Single mutations in a nanobody designed against GrpB

The starting design was a 115-residue nanobody (VHH) modelled against the glutamate-rich protein GrpB from Bacilli, with all three of its CDR loops resting on a site made of helices, strands and loops. Every structure and change in binding described here was a computational prediction rather than an experimental observation.

Target sequence: MTRKITVVPPQKSWAKQYEQEKIRLKEIFTRQIIDIHHIGSTAIKNCQSKPVIDILLVVKEIQSVDMHNQEMQKNGYECLGENGISGRRFFSKGGDNRSHHLHVFQEGNPEIHRHLLFRNFMNSHLEEAIAYSQLKVELANKFAYDAESYSVGKDEFIKNIDQKAQKWYDKIR

Starting nanobody sequence: QLQLVESGGGLVQAGGSMRLSCAASRNIINYGMGWHRQAPGKQRELVAKILGGSPRYADSVKGRFTISRDNTKNTVYLQMNSLKVEDTAVYYCAAISIFTFELYWGQGTQVTVSS

In silico complex, binder last:
Amino acid sequence: MTRKITVVPPQKSWAKQYEQEKIRLKEIFTRQIIDIHHIGSTAIKNCQSKPVIDILLVVKEIQSVDMHNQEMQKNGYECLGENGISGRRFFSKGGDNRSHHLHVFQEGNPEIHRHLLFRNFMNSHLEEAIAYSQLKVELANKFAYDAESYSVGKDEFIKNIDQKAQKWYDKIR
Amino acid sequence: QLQLVESGGGLVQAGGSMRLSCAASRNIINYGMGWHRQAPGKQRELVAKILGGSPRYADSVKGRFTISRDNTKNTVYLQMNSLKVEDTAVYYCAAISIFTFELYWGQGTQVTVSS
Repeated sequence: MTRKITVVPPQKSWAKQYEQEKIRLKEIFTRQIIDIHHIGSTAIKNCQSKPVIDILLVVKEIQSVDMHNQEMQKNGYECLGENGISGRRFFSKGGDNRSHHLHVFQEGNPEIHRHLLFRNFMNSHLEEAIAYSQLKVELANKFAYDAESYSVGKDEFIKNIDQKAQKWYDKIR
Repeated sequence: QLQLVESGGGLVQAGGSMRLSCAASRNIINYGMGWHRQAPGKQRELVAKILGGSPRYADSVKGRFTISRDNTKNTVYLQMNSLKVEDTAVYYCAAISIFTFELYWGQGTQVTVSS
């Protein structure tokens, strides 16, 4: 039986969960860390989401991340390689009771900017955050046991937001 | 703090070429880099910017100006060809942190294009 998709209101505990995991990740990756950020829907105000904490970790050299796979596994992470995005290392914590996603990129990777820009744009644009929240609630109701269709259902909205966020970013300069 | 120092400005004849350089005080790999200019009595305007390997240009300079970066030298360049009198301005190097969106400016270098 596939897991039910559950989208919940924003929880104040999400920031604490991010901070706690940040400490653990710093112990694992130590000097390789350039920066680390809370990203995704749990980092956006006024946005309902699956209660999975998305973390962006920026490292100096992406190949060196693979040397930490055993330590990541000891800490409850499944190591999923690039998982569809070239130059990424993707880790999932909690198995069927998913709690965290870790996205690791090498400094200079354009995916870093895209993720941070998306978060910052949504936190500056209440109407868009509410629209994204409503879309996810609708998709969770429609595709409660179909994670692929849920994910695909978000794709066009996310692409549209990325375009709007880039225009917004260009005007701040 | 990131410091940016422009060089390469000066006087040039219309139709001529000039290359501006911007030296950064530290690694620029995690910054979007750009050039802006301000002519007397006008607002500062974007000339060119580059994030990673993707350059973008103002319409008024497309085909004449080329922005490039050398991350190993912490330097960004603006190659200006087919210069026009209306390109006369103070040119500023700019950097924006990918992580914080903090914006840094250089002190500027004068480019004067004479007819």

Residues were numbered sequentially along each chain, not by an antibody convention. In the nanobody's CDR1, Ile29 lay against the target's loop residues Glu107 and Gly108, and Asn30 hydrogen-bonded to Glu107. In CDR2, Leu51 touched target His113, while Lys49 and Arg56 formed salt bridges with target Asp170. Lys49 also sat against the target's like-charged Arg173. CDR3 presented a hydrophobic face: Ile96 met target Tyr169 and Arg173, Ile98 met target Ile112, and Phe101 met target Leu117 and Tyr169. From the same loop, Phe99 reached both Ile112 and the target's strands.

1. The first design carried F99Y in CDR3 and was predicted to be strongly deleterious relative to the starting design, which remained the parent. The phenylalanine had nestled against target Ile34, Asp35, His37, Val58 and Ile112. With tyrosine, the nanobody could not be placed reliably, so no new contacts could be assigned. Tyrosine differs only by a hydroxyl, which may have been costly to bury among the aliphatic side chains of this patch.

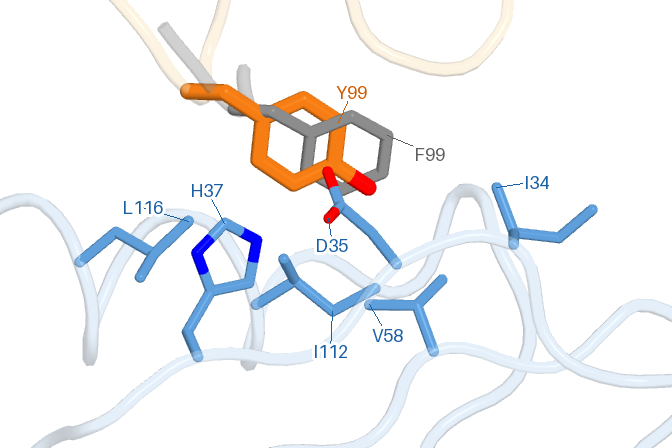
F99Y, with the old side chain in gray, the new one in orange, and target residues including Ile34, Asp35, Val58 and Ile112 in blue. These views use one predicted model apiece and draw its polar contacts as dashes; a bond that most other predictions lack is treated as absent in the text.

2. With I98V in CDR3, the design outperformed its parent in silico. Isoleucine had contacted Ile112 on a target helix; valine kept that contact and also touched the adjacent His113. Removing a methylene while retaining a branched, nonpolar side chain may have let the loop settle more closely against the helix. This design became the parent.

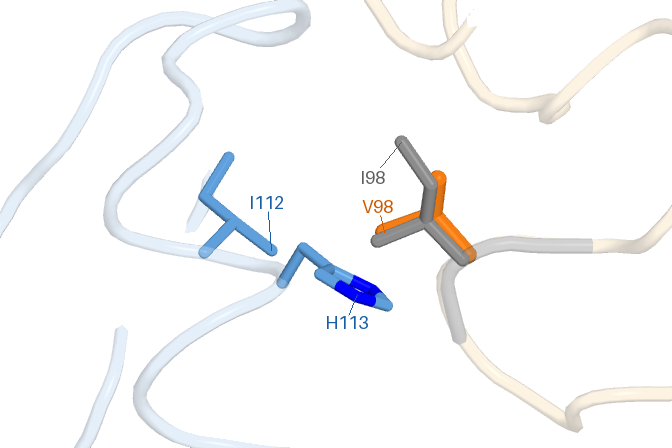
I98V beside target Ile112 and His113.

3. F99Y, now on the parent containing Val98, was strongly disfavored by the calculation. The parent's Phe99 lay against target Ile34, Asp35, Val58 and Ile112, whereas the tyrosine design again had no dependable binding orientation. Shortening the neighboring side chain apparently did not help the site accommodate a hydroxyl, and the mutation was dropped.

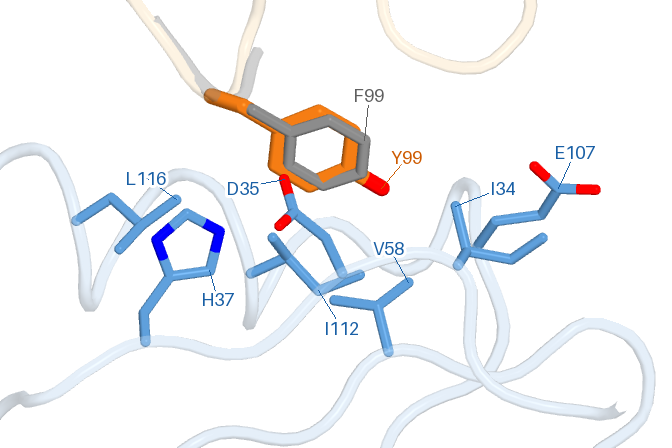
F99Y among target residues including Ile34, Asp35, Val58, Glu107 and Ile112.

4. The CDR3 mutation I96V was predicted to be beneficial. Like the isoleucine before it, valine rested on target Tyr169 and Arg173, so the smaller residue gave up neither partner. Elsewhere, nanobody Lys49 gained a hydrogen bond to the backbone of target Arg173, suggesting that reduced bulk allowed a better fit around the target's C-terminal end. The new parent carried both I96V and I98V.

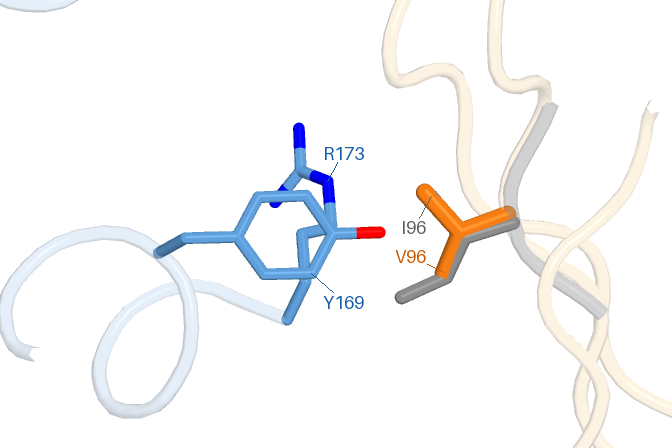
I96V with target Tyr169 and Arg173.

5. Introducing F101L into CDR3 gave a design that underperformed the parent in silico by a wide margin. Phe101 had lain against the target's helical residues Leu117, Asn120 and Tyr169, with its backbone hydrogen-bonded to target Arg173. No trustworthy arrangement of the complex emerged with leucine. Although hydrophobic, leucine lacks the broad, flat ring that probably spanned this surface. Phe101 was retained.

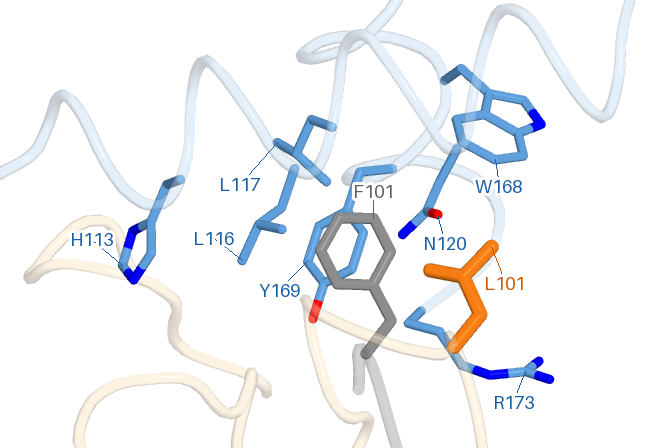
F101L and surrounding target residues, including Leu117, Asn120, Tyr169 and Arg173.

6. F99R placed a positive charge in CDR3, and the calculation strongly disfavored it. The parent's ring contacted target Ile34, Asp35, Val58 and Ile112, but the placement of the arginine design was too uncertain to define its contacts. Arginine could in principle pair with Asp35, yet the rest of the patch was largely nonpolar and probably a poor environment for a charged group. The parent was unchanged.

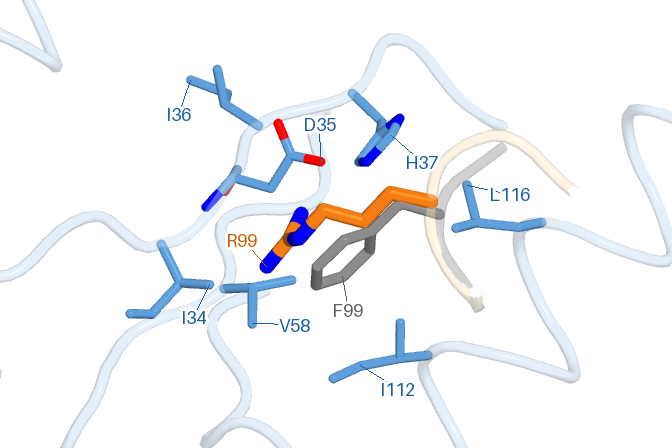
F99R, superimposed on the parent's pose, with target residues including Ile34, Asp35, Val58 and Ile112.

7. In CDR1, I29Y was predicted to be highly deleterious. Isoleucine had touched both Glu107 and Gly108 of the target, whereas tyrosine kept only Glu107. Nanobody Phe101 also exchanged its contact with target Asn120 for one with Leu116. The larger ring may have fitted the target loop poorly and disturbed packing further along the interface. The mutation was not carried forward.

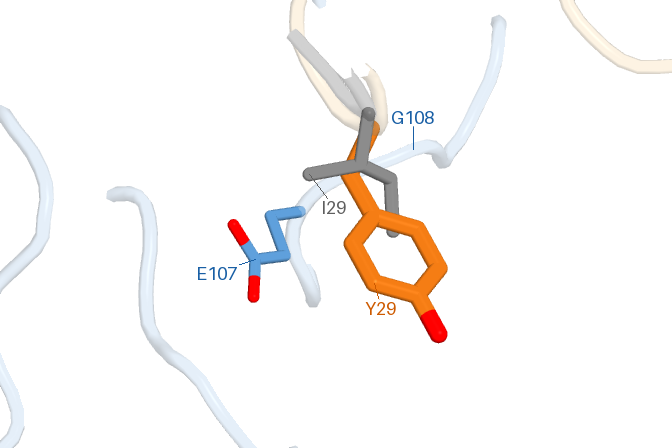
I29Y next to target Glu107 and Gly108.

8. Made on the parent with both valines, F99Y underperformed in silico. This time the tyrosine could be located: it kept the phenylalanine's contacts with target Ile34, Asp35, Val58 and Ile112 and added His37. Those contacts alone did not explain the decline, although the hydroxyl gained no hydrogen bond to the target, consistent with an uncompensated cost of removing it from water. Phe99 stayed in the parent.

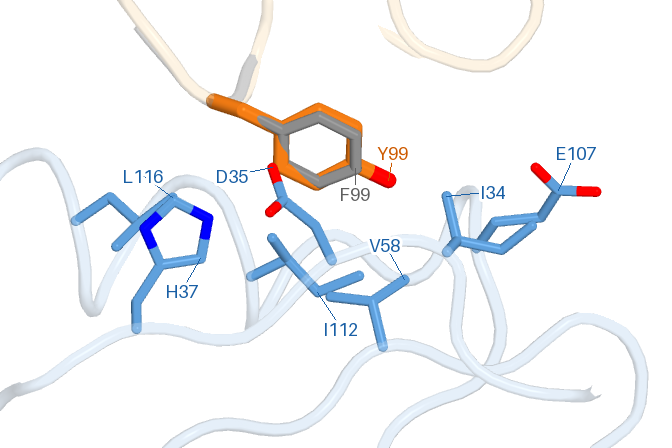
F99Y with target residues including Ile34, Asp35, His37, Val58 and Ile112.

9. V96L in CDR3 was heavily disfavored by the calculation. Leucine still met target Tyr169 but touched Ile172 in place of Arg173. The hydrogen bond from nanobody Lys49 to the Arg173 backbone disappeared, as did that between the nanobody's Phe101 backbone and Arg173, and Val98 lost contact with target Ile112. Leucine is longer than valine and branches further from the main chain, a shape that may have displaced the neighboring interactions. Val96 was kept.

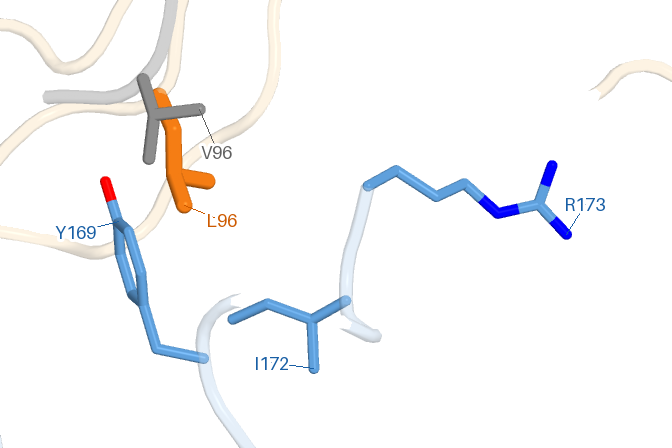
V96L near target Tyr169, Ile172 and Arg173.

10. The CDR2 mutation G52Y was favored by the calculation. Glycine had made no persistent contact with the target, whereas tyrosine lay across Gly108, Asn109, Pro110 and His113, where a target loop entered a helix. Aromatic rings pack well against proline and exposed backbone, and the gain probably came from covering additional surface while sparing the existing contacts. G52Y joined I96V and I98V in the parent.

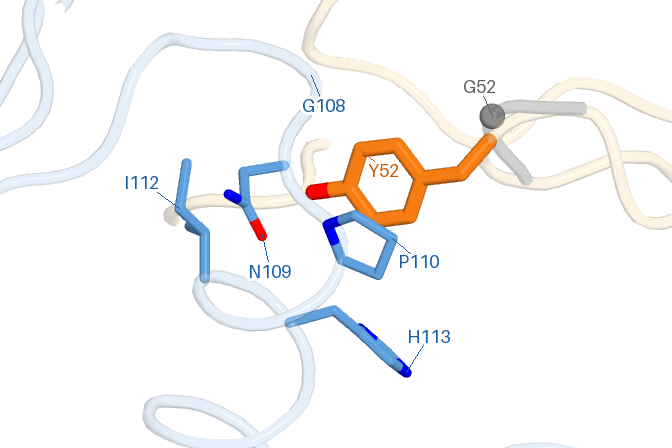
G52Y with target Gly108, Asn109, Pro110, Ile112 and His113.

11. A design bearing I29R in CDR1 underperformed the parent in silico. Where isoleucine had rested against target Glu107 and Gly108, arginine only grazed Glu107 and formed no salt bridge despite the opposite charges. The long, flexible side chain appeared to sacrifice compact packing for little in return, and Ile29 was retained.

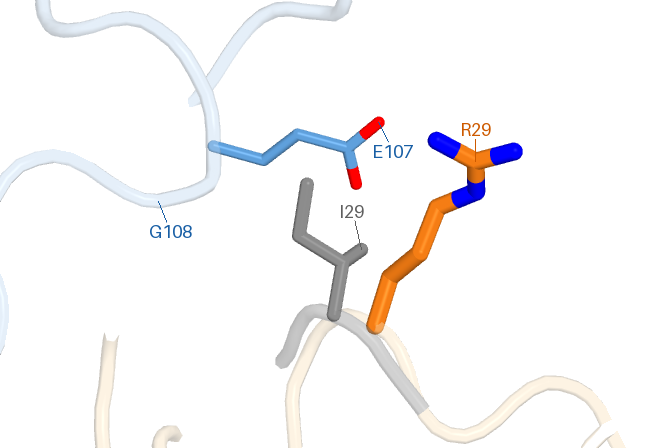
I29R beside target Glu107 and Gly108.

12. On the parent containing Tyr52, the CDR3 mutation F99R was predicted to be severely deleterious. The ring's contacts with target Ile34, Asp35, Val58 and Ile112 gave way to a salt bridge with Asp35 and a hydrogen bond to the Ile36 backbone, and the nanobody moved on the target. Its Asn30 and Tyr52 now hydrogen-bonded to target Asp35, and Tyr52 touched Ile34. Meanwhile, nanobody Ile29 left target Glu107 and Gly108, and Asn30 lost its bond to Glu107. The new polar interactions apparently could not replace the hydrophobic packing and the original seating of CDR1. The parent stood.

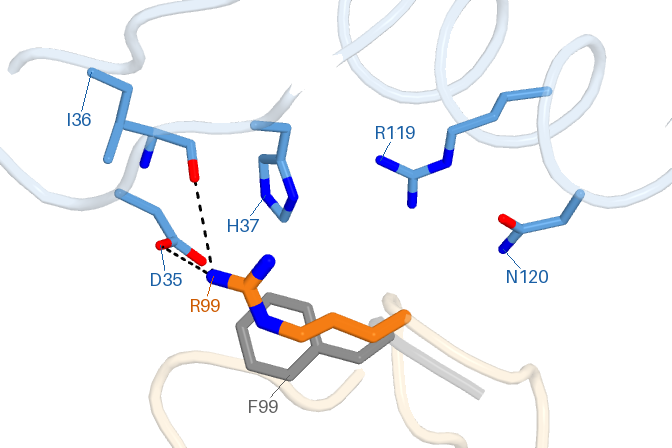
F99R, with the parent superimposed on the new pose, alongside target Asp35, Ile36, His37, Arg119 and Asn120.

13. With V98F in CDR3, the design greatly underperformed in silico. Valine had sat against target Ile112, but phenylalanine merely brushed His113 and Leu116. Nanobody Leu51 lost target His113, Tyr52 lost target Asn109, and Phe101 traded target Asn120 for Leu116. Together with the predicted advantage of valine over isoleucine, this suggested that space beside the helix was limited. Val98 remained.

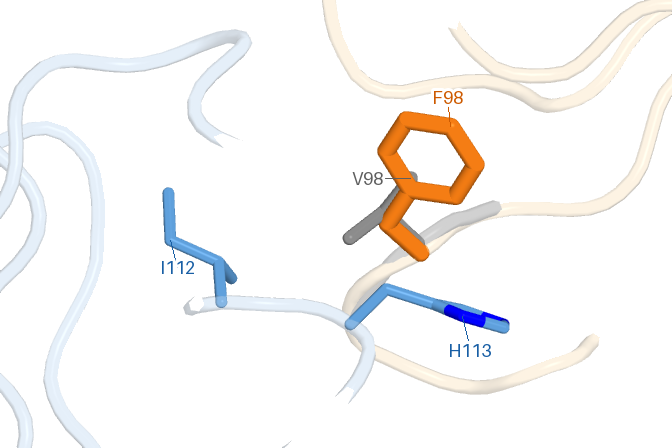
V98F with target Ile112 and His113.

14. N30Y, in CDR1, was strongly disfavored by the calculation. Like asparagine, tyrosine hydrogen-bonded to target Glu107, and it additionally lay against that residue and Ile34. The contacts therefore offered no explanation for the large decline, and showed that touching more of the target did not guarantee a better prediction. The mutation was discarded.

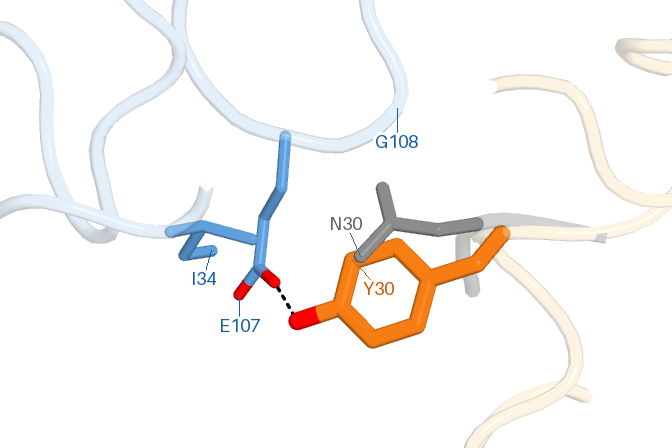
N30Y near target Ile34, Glu107 and Gly108.

15. The CDR3 mutation V96Y was predicted to be deleterious. Tyrosine preserved valine's contacts with target Tyr169 and Arg173, and nanobody Lys49 gained a hydrogen bond to the backbone of target Asp170. However, nanobody Phe101 lost its contact with Tyr169, possibly because the two binder rings competed for the same surface. The parent kept Val96.

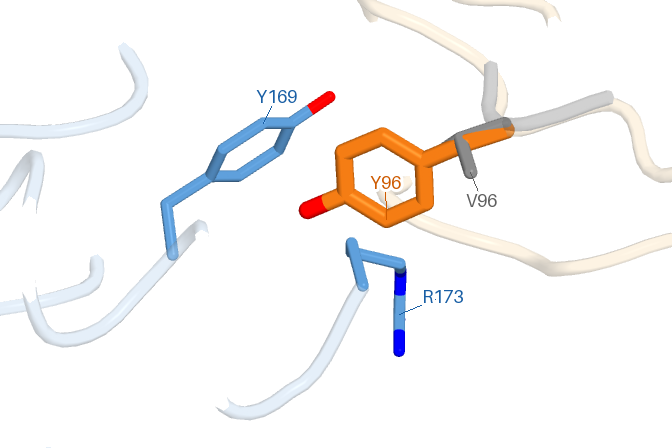
V96Y beside target Tyr169 and Arg173.

The best design overall was design 10, which combined G52Y, I96V and I98V. It far outperformed the starting design in silico, and its interface was predicted with confidence.

Final nanobody sequence: QLQLVESGGGLVQAGGSMRLSCAASRNIINYGMGWHRQAPGKQRELVAKILYGSPRYADSVKGRFTISRDNTKNTVYLQMNSLKVEDTAVYYCAAVSVFTFELYWGQGTQVTVSS

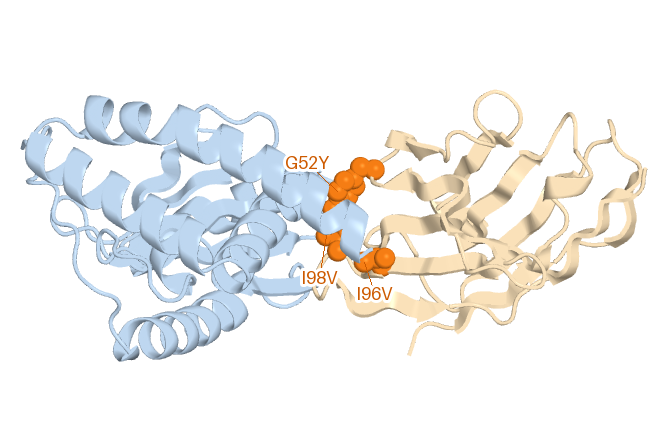
The final complex, with GrpB in pale blue, the nanobody in pale orange, and the side chains introduced by G52Y, I96V and I98V as orange spheres.

Taken together, the predictions favored a binder anchored by two CDR3 phenylalanines: Phe99 against target Ile34, Asp35, Val58 and Ile112, and Phe101 against target His113, Leu117, Asn120 and Tyr169. Beside them, positions 96 and 98 were best served by small, β-branched valines, facing target Tyr169 and Arg173 in the first case and Ile112 in the second. In CDR2, tyrosine was preferred to glycine at position 52, where it covered the target surface around Pro110. In CDR1, the calculation favored a compact, nonpolar Ile29 and a small, hydrogen-bonding Asn30 at target Glu107. The final model also included salt bridges from Lys49 and Arg56 to target Asp170, Leu51 against target His113, and Leu103 against target Arg173, although these binder positions were never varied. The predictions argued against a hydroxyl or positive charge at position 99, leucine in place of the ring at 101, larger side chains at 96 or 98, tyrosine at 29 or 30, and arginine at 29.